# A nanobody against the helical face of a Flavobacterium DUF3347 protein

The surface this nanobody covered was a largely helical face of a DUF3347 domain-containing protein from Flavobacterium. Leucine, methionine and isoleucine side chains formed a hydrophobic patch there, bordered by polar and charged groups.

Target sequence: MKNLIIAFSLFFAVGASAQAKKQLTPAKATPKAAVVAAPKLTNLEKAQKNVADLNAFIPLSAEKQATFTELFTTKYKMLEGAGDSADRKQIISYQIARKIEASIDAESFEKIKSNETLFQKLTN

Starting nanobody: EVQLVESGGGLVQAGGSLRLSCVASGITIANDFMAWYRQPPGNERDWVATIFGDETFYADSVKGRFTVSRDNAKNTLYLQMNSLEPEDTATYYCWDFDNSIWGQGTLVTVSS

The predicted pose of the binder on its target:
Amino acid sequence: MKNLIIAFSLFFAVGASAQAKKQLTPAKATPKAAVVAAPKLTNLEKAQKNVADLNAFIPLSAEKQATFTELFTTKYKMLEGAGDSADRKQIISYQIARKIEASIDAESFEKIKSNETLFQKLTN
Amino acid sequence: EVQLVESGGGLVQAGGSLRLSCVASGITIANDFMAWYRQPPGNERDWVATIFGDETFYADSVKGRFTVSRDNAKNTLYLQMNSLEPEDTATYYCWDFDNSIWGQGTLVTVSS
């Protein structure tokens, strides 16, 4: 007889810590993609794409992926608030680049900077 | 223990003001990339303001009414909220990217 064990569900301990978890997975994570013709991505969906592109290029732990999702979501919200101000957008891009640099090792950051297409996607 | 603790929330009438504080312990927040977010009842968390270095950025809904600032000597982030409106009712959270941590929140209720 198998004891399944199922008992696993035991990962109960997973009790997703209410607070942090909720914050890390804003409801906007619901990708109702798909839609009609020209669907507009939410800031969270754009940030998730940034993280997926970054993770495919330089692998990230799950915690770093969550933290970068928050950073990139905040980036897109700040860019919206900057409106047409090129100077304020450049300030945002510079700071995002510095935060990426501070969060990974120097060799990995140099690889990202050398991939101009990726670098521009992550910082703009 | 590393934590951010928000305070200063409460009940206030529309048109009033409050100042929120976010005190950091176990970490130093000087020069960190930090933000205030808020979660209105029954809604998702929404961005309010960010500070990094000497630069500040605000959501359009709060520009001109709210001011984010930081006192490095007190290891505290502030949000001054003026001209409060009922739609500002929310739990307000501070967030520090550099330390990957959120506070527990402080409730602001703005009555008509």
């Amino acid at each position: 007889m198998k004891n399944l064990i199922i008992a696993f569900s035991l990962f109960f301990a997973v009790g997703a810590s209410a607070q942090a978890k909720k914050q890390l997975t804003p409801a906007k994570a619901t990708p109702k993609a798909a839609v009609v013709a020209a669907p507009k991505l939410t800031n969270l969906e754009k940030a998730q794409k940034n993280v997926a592109d970054l993770n495919a290029f330089i692998p990230l732990s799950a915690e770093k992926q969550a933290t970068f999702t928050e950073l990139f979501t905040t980036k897109y919200k700040m860019l919206e608030g900057a409106g047409d101000s090129a100077d304020r957008k450049q300030i945002i891009s510079y700071q995002i680049a510095r935060k990426i640099e501070a969060s990974i090792d120097a060799e990995s950051f140099e690889k990202i900077k050398s991939n101009e297409t990726l670098f521009q996607k992550l910082t703009n | 223990e590393v934590q951010l603790v928000e305070s200063g929330g409460g009940l206030v009438q529309a048109g009033g003001s409050l100042r929120l504080s976010c005190v950091a312990s176990g970490i130093t927040i000087a020069n960190d990339f930090m933000a205030w977010y808020r979660q209105p009842p029954g809604n998702e968390r929404d961005w309010v303001a960010t500070i990094f270095g000497d630069e500040t950025f605000y959501a359009d809904s709060v520009k001109g009414r709210f001011t984010v600032s930081r006192d490095n000597a007190k290891n505290t982030l502030y949000l001054q909220m003026n001209s409060l409106e009922p739609e500002d009712t929310a739990t307000y959270y501070c967030w520090d990217f550099d330390n990957s941590i959120w506070g527990q929140g402080t409730l602001v209720t703005v009555s008509s």

Residues are numbered sequentially along each chain, without an antibody numbering scheme. At the start, CDR1 lay over target L71, T74, M78 and I96. CDR2 reached from target M78 to the stretch between R88 and Q95, while CDR3 covered the region around target T67, E70 and K99. Several framework residues also took part.

All structures and effects described here were predicted by models, and none was checked by experiment. Each mutant was built on the current lead, the best design up to that point, and compared with it.

## The phenylalanines of CDR2 and CDR3

F57R, in CDR2, was predicted to weaken binding sharply. The original phenylalanine rested against target M78, R88 and I92, whereas the mutant could not be placed reliably. Arginine would have put a positive charge among hydrophobic groups and beside target R88, a plausible reason for the loss.

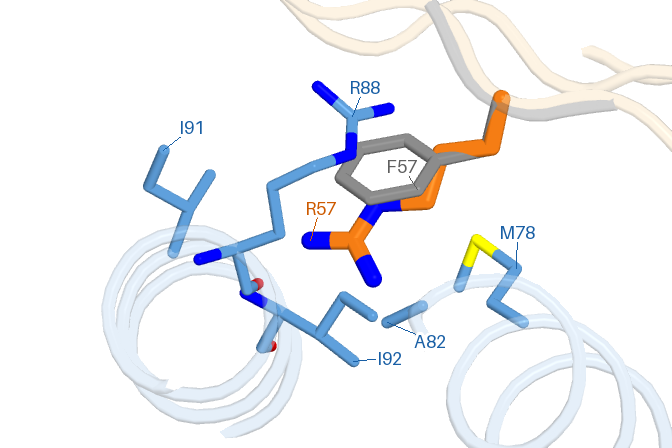
F57R overlaid on the earlier pose, with the old side chain gray, the new one orange, and target M78, R88, I91 and I92 blue. The close-ups each come from a single predicted structure, whose polar contacts are dashed; a bond that most other predictions lack is treated as absent in the text.

In CDR3, F97Y underperformed badly in silico. Binder F97 had touched target T67, L71 and K99, but no trustworthy complex emerged with tyrosine. Since tyrosine adds only a hydroxyl, the site may have lacked room or a hydrogen-bond partner at the ring's tip.

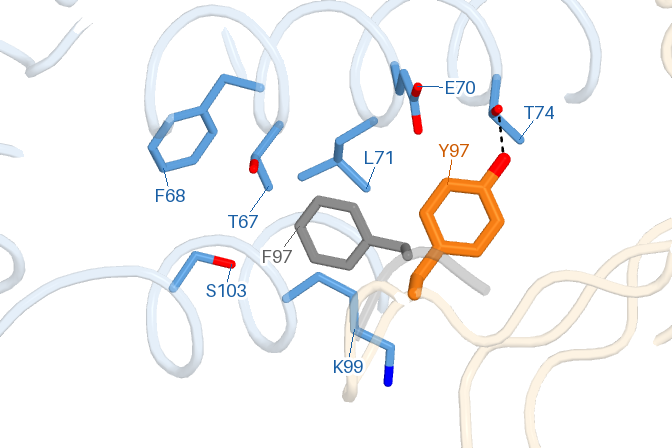
F97Y with target T67, F68, E70, L71, T74, K99 and S103.

The F57W mutant was expected to be a much weaker binder. Tryptophan kept an aromatic surface to offer target M78, R88 and I92, yet the binding mode became uncertain. Aromatic character alone was apparently insufficient, and the larger double ring may not have fitted.

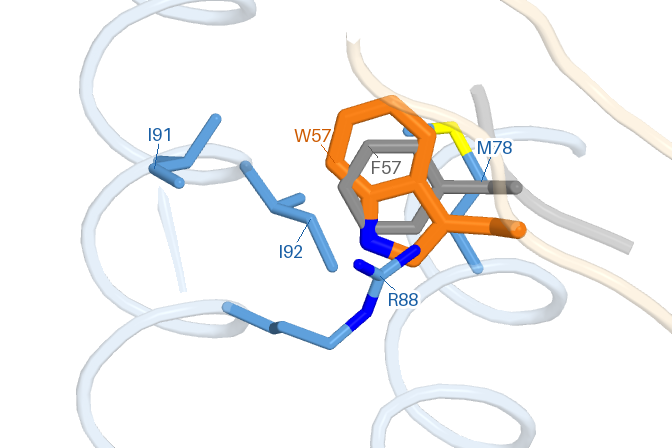
F57W beside target M78, R88, I91 and I92.

F97W was predicted to weaken binding greatly. The tryptophan still met target T67, L71 and K99, and added a hydrogen bond to the T67 backbone. However, the nanobody shifted, separating binder F33 from target I96 and binder F52 from target I91. Accommodating the bulkier ring seemed to cost more elsewhere than the new bond returned.

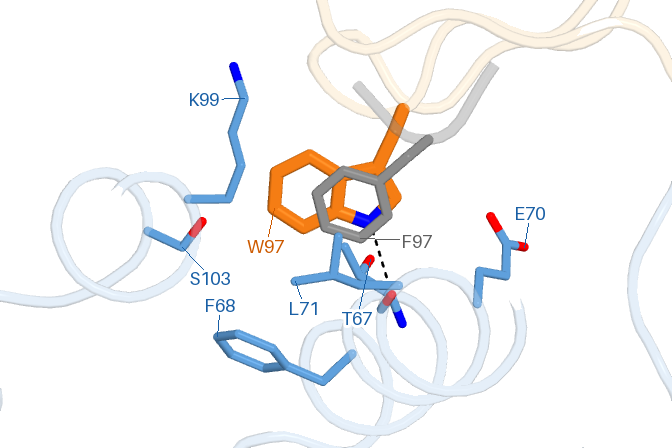
F97W among target T67, F68, E70, L71, K99 and S103.

## The CDR2 turn

G53D outperformed the starting design in silico. Glycine had made no persistent contact, while aspartate formed a hydrogen bond with target Q95. A carboxylate is a good acceptor for a glutamine amide, so the gain probably came from engaging this polar neighbor. G53D was carried forward in the current lead.

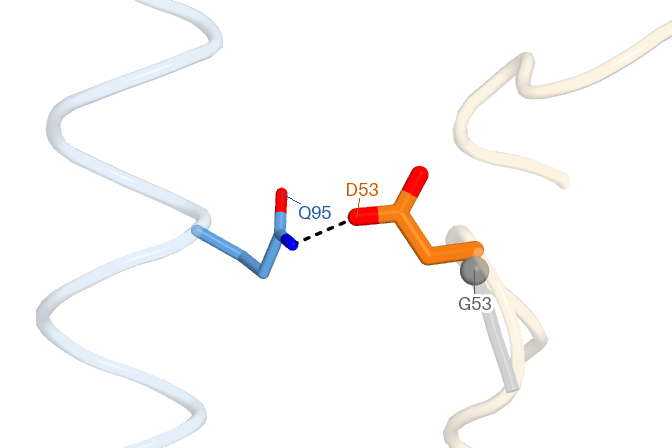
G53D next to target Q95.

## Aromatic residues across the three loops

F33Y, in CDR1, was expected to make a far weaker binder. The phenylalanine had nestled among target L71, T74, M78, I96 and K99, and the tyrosine version had no dependable placement. Burying a hydroxyl in such mostly nonpolar surroundings could have cost hydration without supplying a partner.

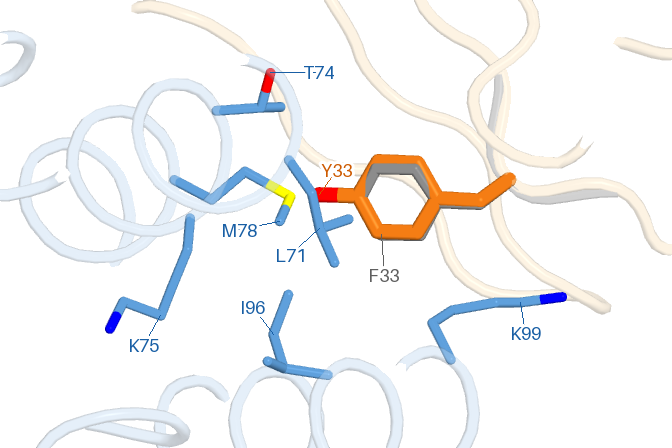
F33Y overlaid on the earlier pose, near target L71, T74, M78, I96 and K99.

The F57Y mutant underperformed the current lead by a wide margin in silico. In that lead, binder F57 contacted target I91 as well as M78, R88 and I92. With tyrosine the complex was unresolved, suggesting that even a small polar extension of the ring fitted poorly.

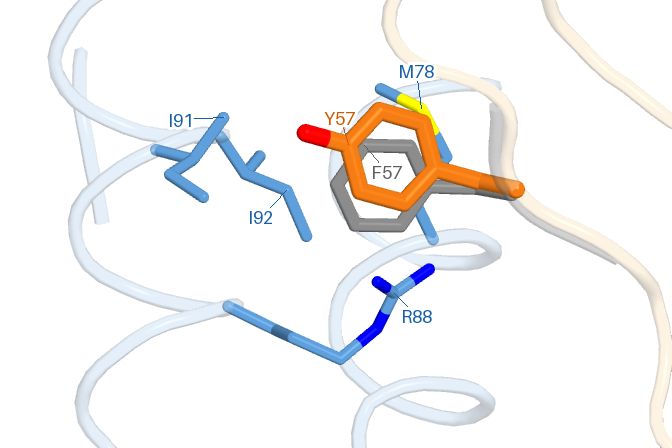
F57Y on the earlier pose, with target M78, R88, I91 and I92.

A large loss of binding was predicted for F33T. No reliable arrangement was found, but a short, branched threonine would hardly have spanned target L71, M78 and I96 as the ring did. Together with F33Y, this pointed to a need for both reach and nonpolar character.

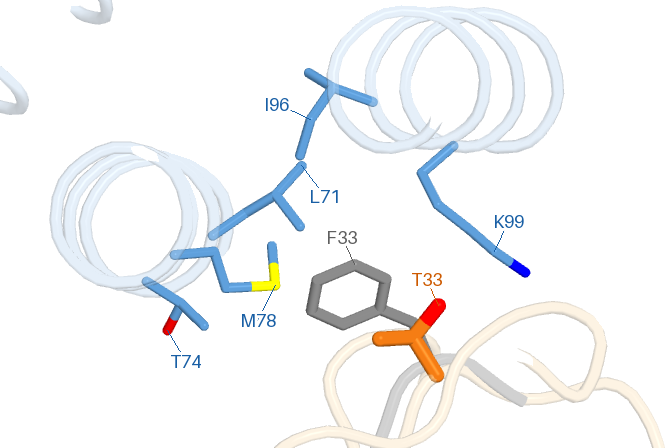
F33T superimposed on the earlier pose, facing target L71, T74, M78, I96 and K99.

W95H, in CDR3, was predicted to weaken binding severely. Tryptophan had hydrogen-bonded to target E70 and lain against E70, L71 and T74, whereas histidine held no lasting contact. The nanobody also moved, and its F33 lost target L71, T74 and I96. The broad indole may therefore have helped seat CDR1 too.

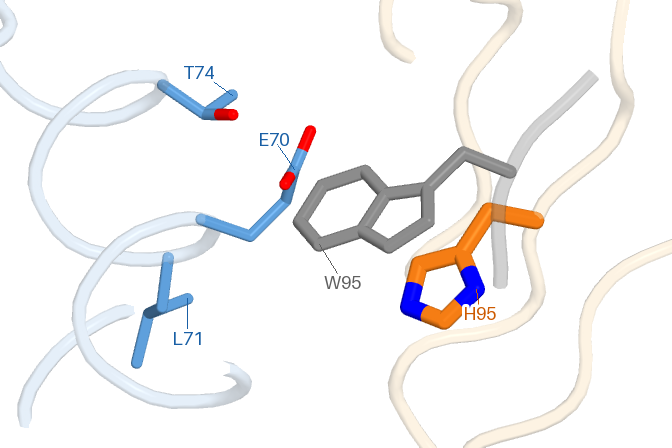
W95H with target E70, L71 and T74.

## CDR3 beside target T67 and K99

S100Q was predicted to strengthen binding. Serine already donated or accepted a hydrogen bond at target T67, and the longer glutamine kept such a bond while also resting against that residue. Elsewhere, binder K63 gained contact with target G81 and binder F33 lost target I96. Added surface with the polar link preserved was a likely benefit, and S100Q joined G53D in the current lead.

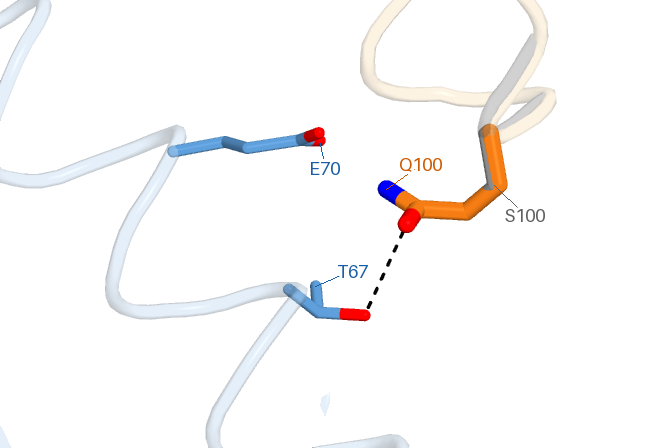
S100Q near target T67 and E70, with the old binder laid onto the new pose.

With F97V, the nanobody was expected to be a much weaker binder. Its position on the target became uncertain, and valine was probably too short to bridge target T67, L71 and K99. Given the tyrosine and tryptophan results, phenylalanine's particular size and shape seemed to matter.

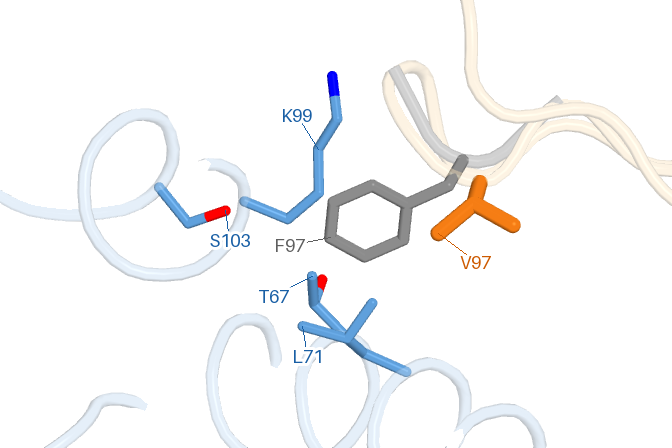
F97V overlaid on the earlier pose, with target T67, L71, K99 and S103.

D98N underperformed heavily in silico. Aspartate had formed a salt bridge with target K99, which the neutral asparagine only grazed. As the binder moved, its F33 lost contact with target Q95 and its W95 stopped resting on target E70, although its D53 picked up the Q95 hydrogen bond again. Because aspartate and asparagine are nearly the same size, the missing charge was the likeliest cause.

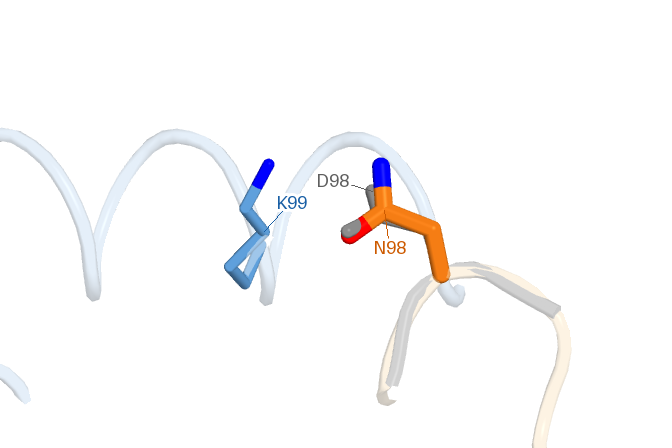
D98N beside target K99, with the old binder laid onto the new pose.

## Along CDR2

The F52V mutant outperformed the current lead in silico. Phenylalanine had touched target M78, I91 and Q95, while valine retained only Q95. The nanobody resettled, with its F33 exchanging target Q95 for I96 and its D53 regaining the hydrogen bond to Q95. The smaller side chain may have let its neighbors sit better, despite covering less surface itself. The current lead became G53D/S100Q/F52V.

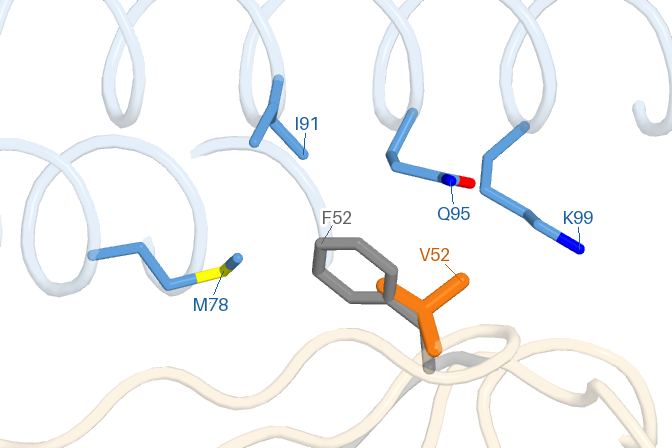
F52V among target M78, I91, Q95 and K99.

E55P was predicted to weaken binding drastically. Glutamate had leaned on target I91, and the proline mutant gave no credible complex. Proline restricts the backbone and removes its amide hydrogen, so it may have distorted the loop next to binder T56, which made a backbone hydrogen bond with target R88.

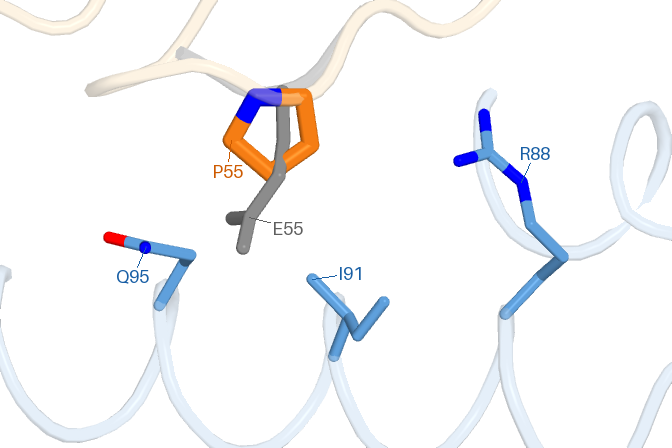
E55P on the earlier pose, near target R88, I91 and Q95.

Y58F left predicted binding essentially unchanged. Both rings merely brushed target G81, and although the nanobody shifted, the hydroxyl appeared to contribute little at this peripheral position. The substitution was not kept.

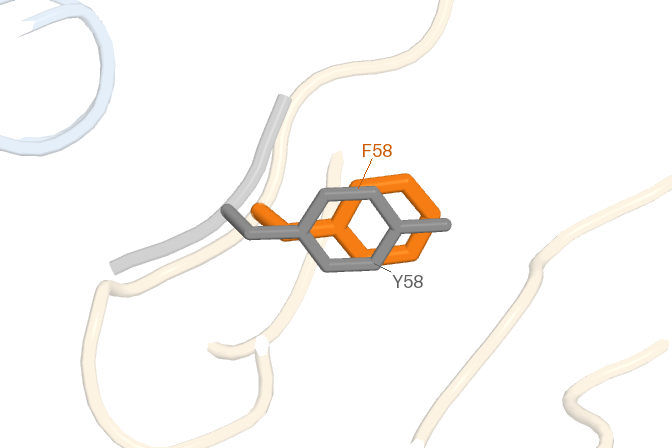
Y58F, with no target residue close enough to be drawn.

F57V underperformed the current lead markedly in silico. Valine still reached target R88, I91 and I92, but not M78. In the altered pose, binder R45, W47 and E55 found new contacts, while F33 lost target T74, D53 its bond to target Q95, and E55 its contact with target I91. Like the other substitutions at this position, it suggested that a plain phenyl ring best filled the space.

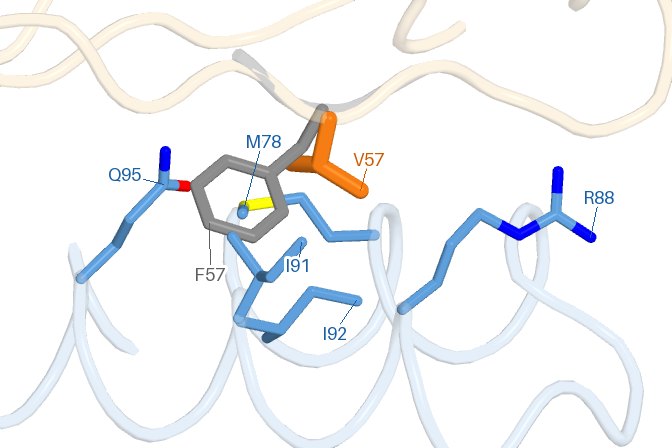
F57V with target M78, R88, I91, I92 and Q95, the old binder laid onto the new pose.

## Facing the helix from target E70 to M78

T50M, at the base of CDR2, was expected to give a far weaker binder. Threonine had touched target M78, and methionine extended to T74 as well. Yet the pose changed, breaking the salt bridge from binder D46 to target K77 and parting binder W47 and F57 from target M78 and I91, respectively. Binder F33 gained target Q95, but the longer side chain probably crowded an already occupied region.

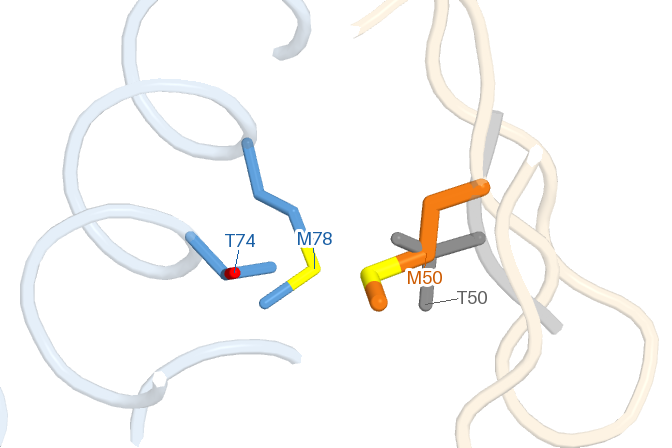
T50M against target T74 and M78.

For W95T, binding was predicted to weaken substantially. Tryptophan had covered target E70 and T74 and hydrogen-bonded to E70, while the mutant could not be positioned with confidence. Threonine, like histidine, can form hydrogen bonds, but both presumably lacked the indole's reach and surface.

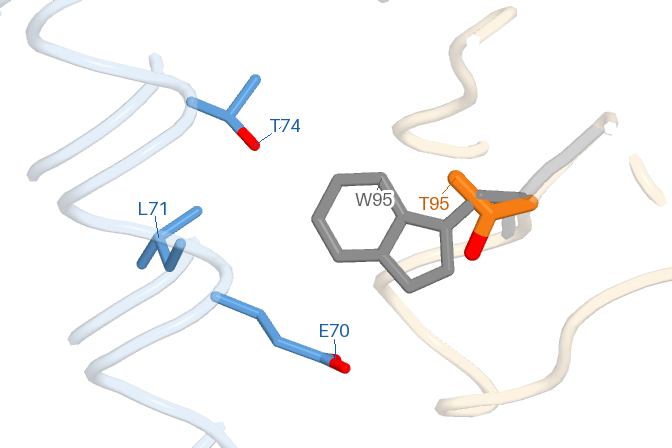
W95T overlaid on the earlier pose, with target E70, L71 and T74.

## The interface as a whole

The best design overall was F52V/G53D/S100Q, which far outperformed the starting nanobody in silico and had a confidently predicted interface.

Final nanobody: EVQLVESGGGLVQAGGSLRLSCVASGITIANDFMAWYRQPPGNERDWVATIVDDETFYADSVKGRFTVSRDNAKNTLYLQMNSLEPEDTATYYCWDFDNQIWGQGTLVTVSS

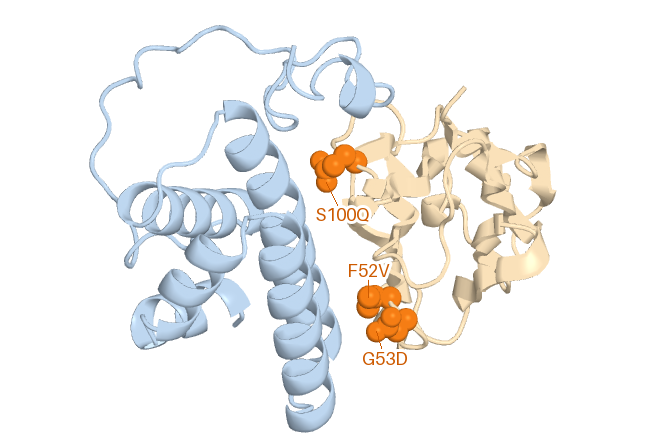
The final complex, with the target pale blue, the binder pale orange, and the side chains of F52V, G53D and S100Q as orange spheres.

In this model, binder D53 formed a salt bridge with target R98 alongside its bond to Q95. The framework contributed too, with Y37 hydrogen-bonded to target T74, W102 to target E70, and D46 paired with target K77.

The predictions favored a binder with a closely fitted aromatic core: phenylalanine at 33, 57 and 97 over the hydrophobic patch, and tryptophan at 95 against target E70 and T74. Around it, they favored aspartate at 98 for target K99, aspartate at 53 for target Q95 and R98, and glutamine at 100 for target T67. Compact side chains were preferred at binder positions 50 and 52, threonine and valine respectively. They argued against enlarging, shrinking or hydroxylating the core rings in the ways tried, and against a positive charge at 57, a neutral amide at 98, a long side chain at 50 or proline at 55.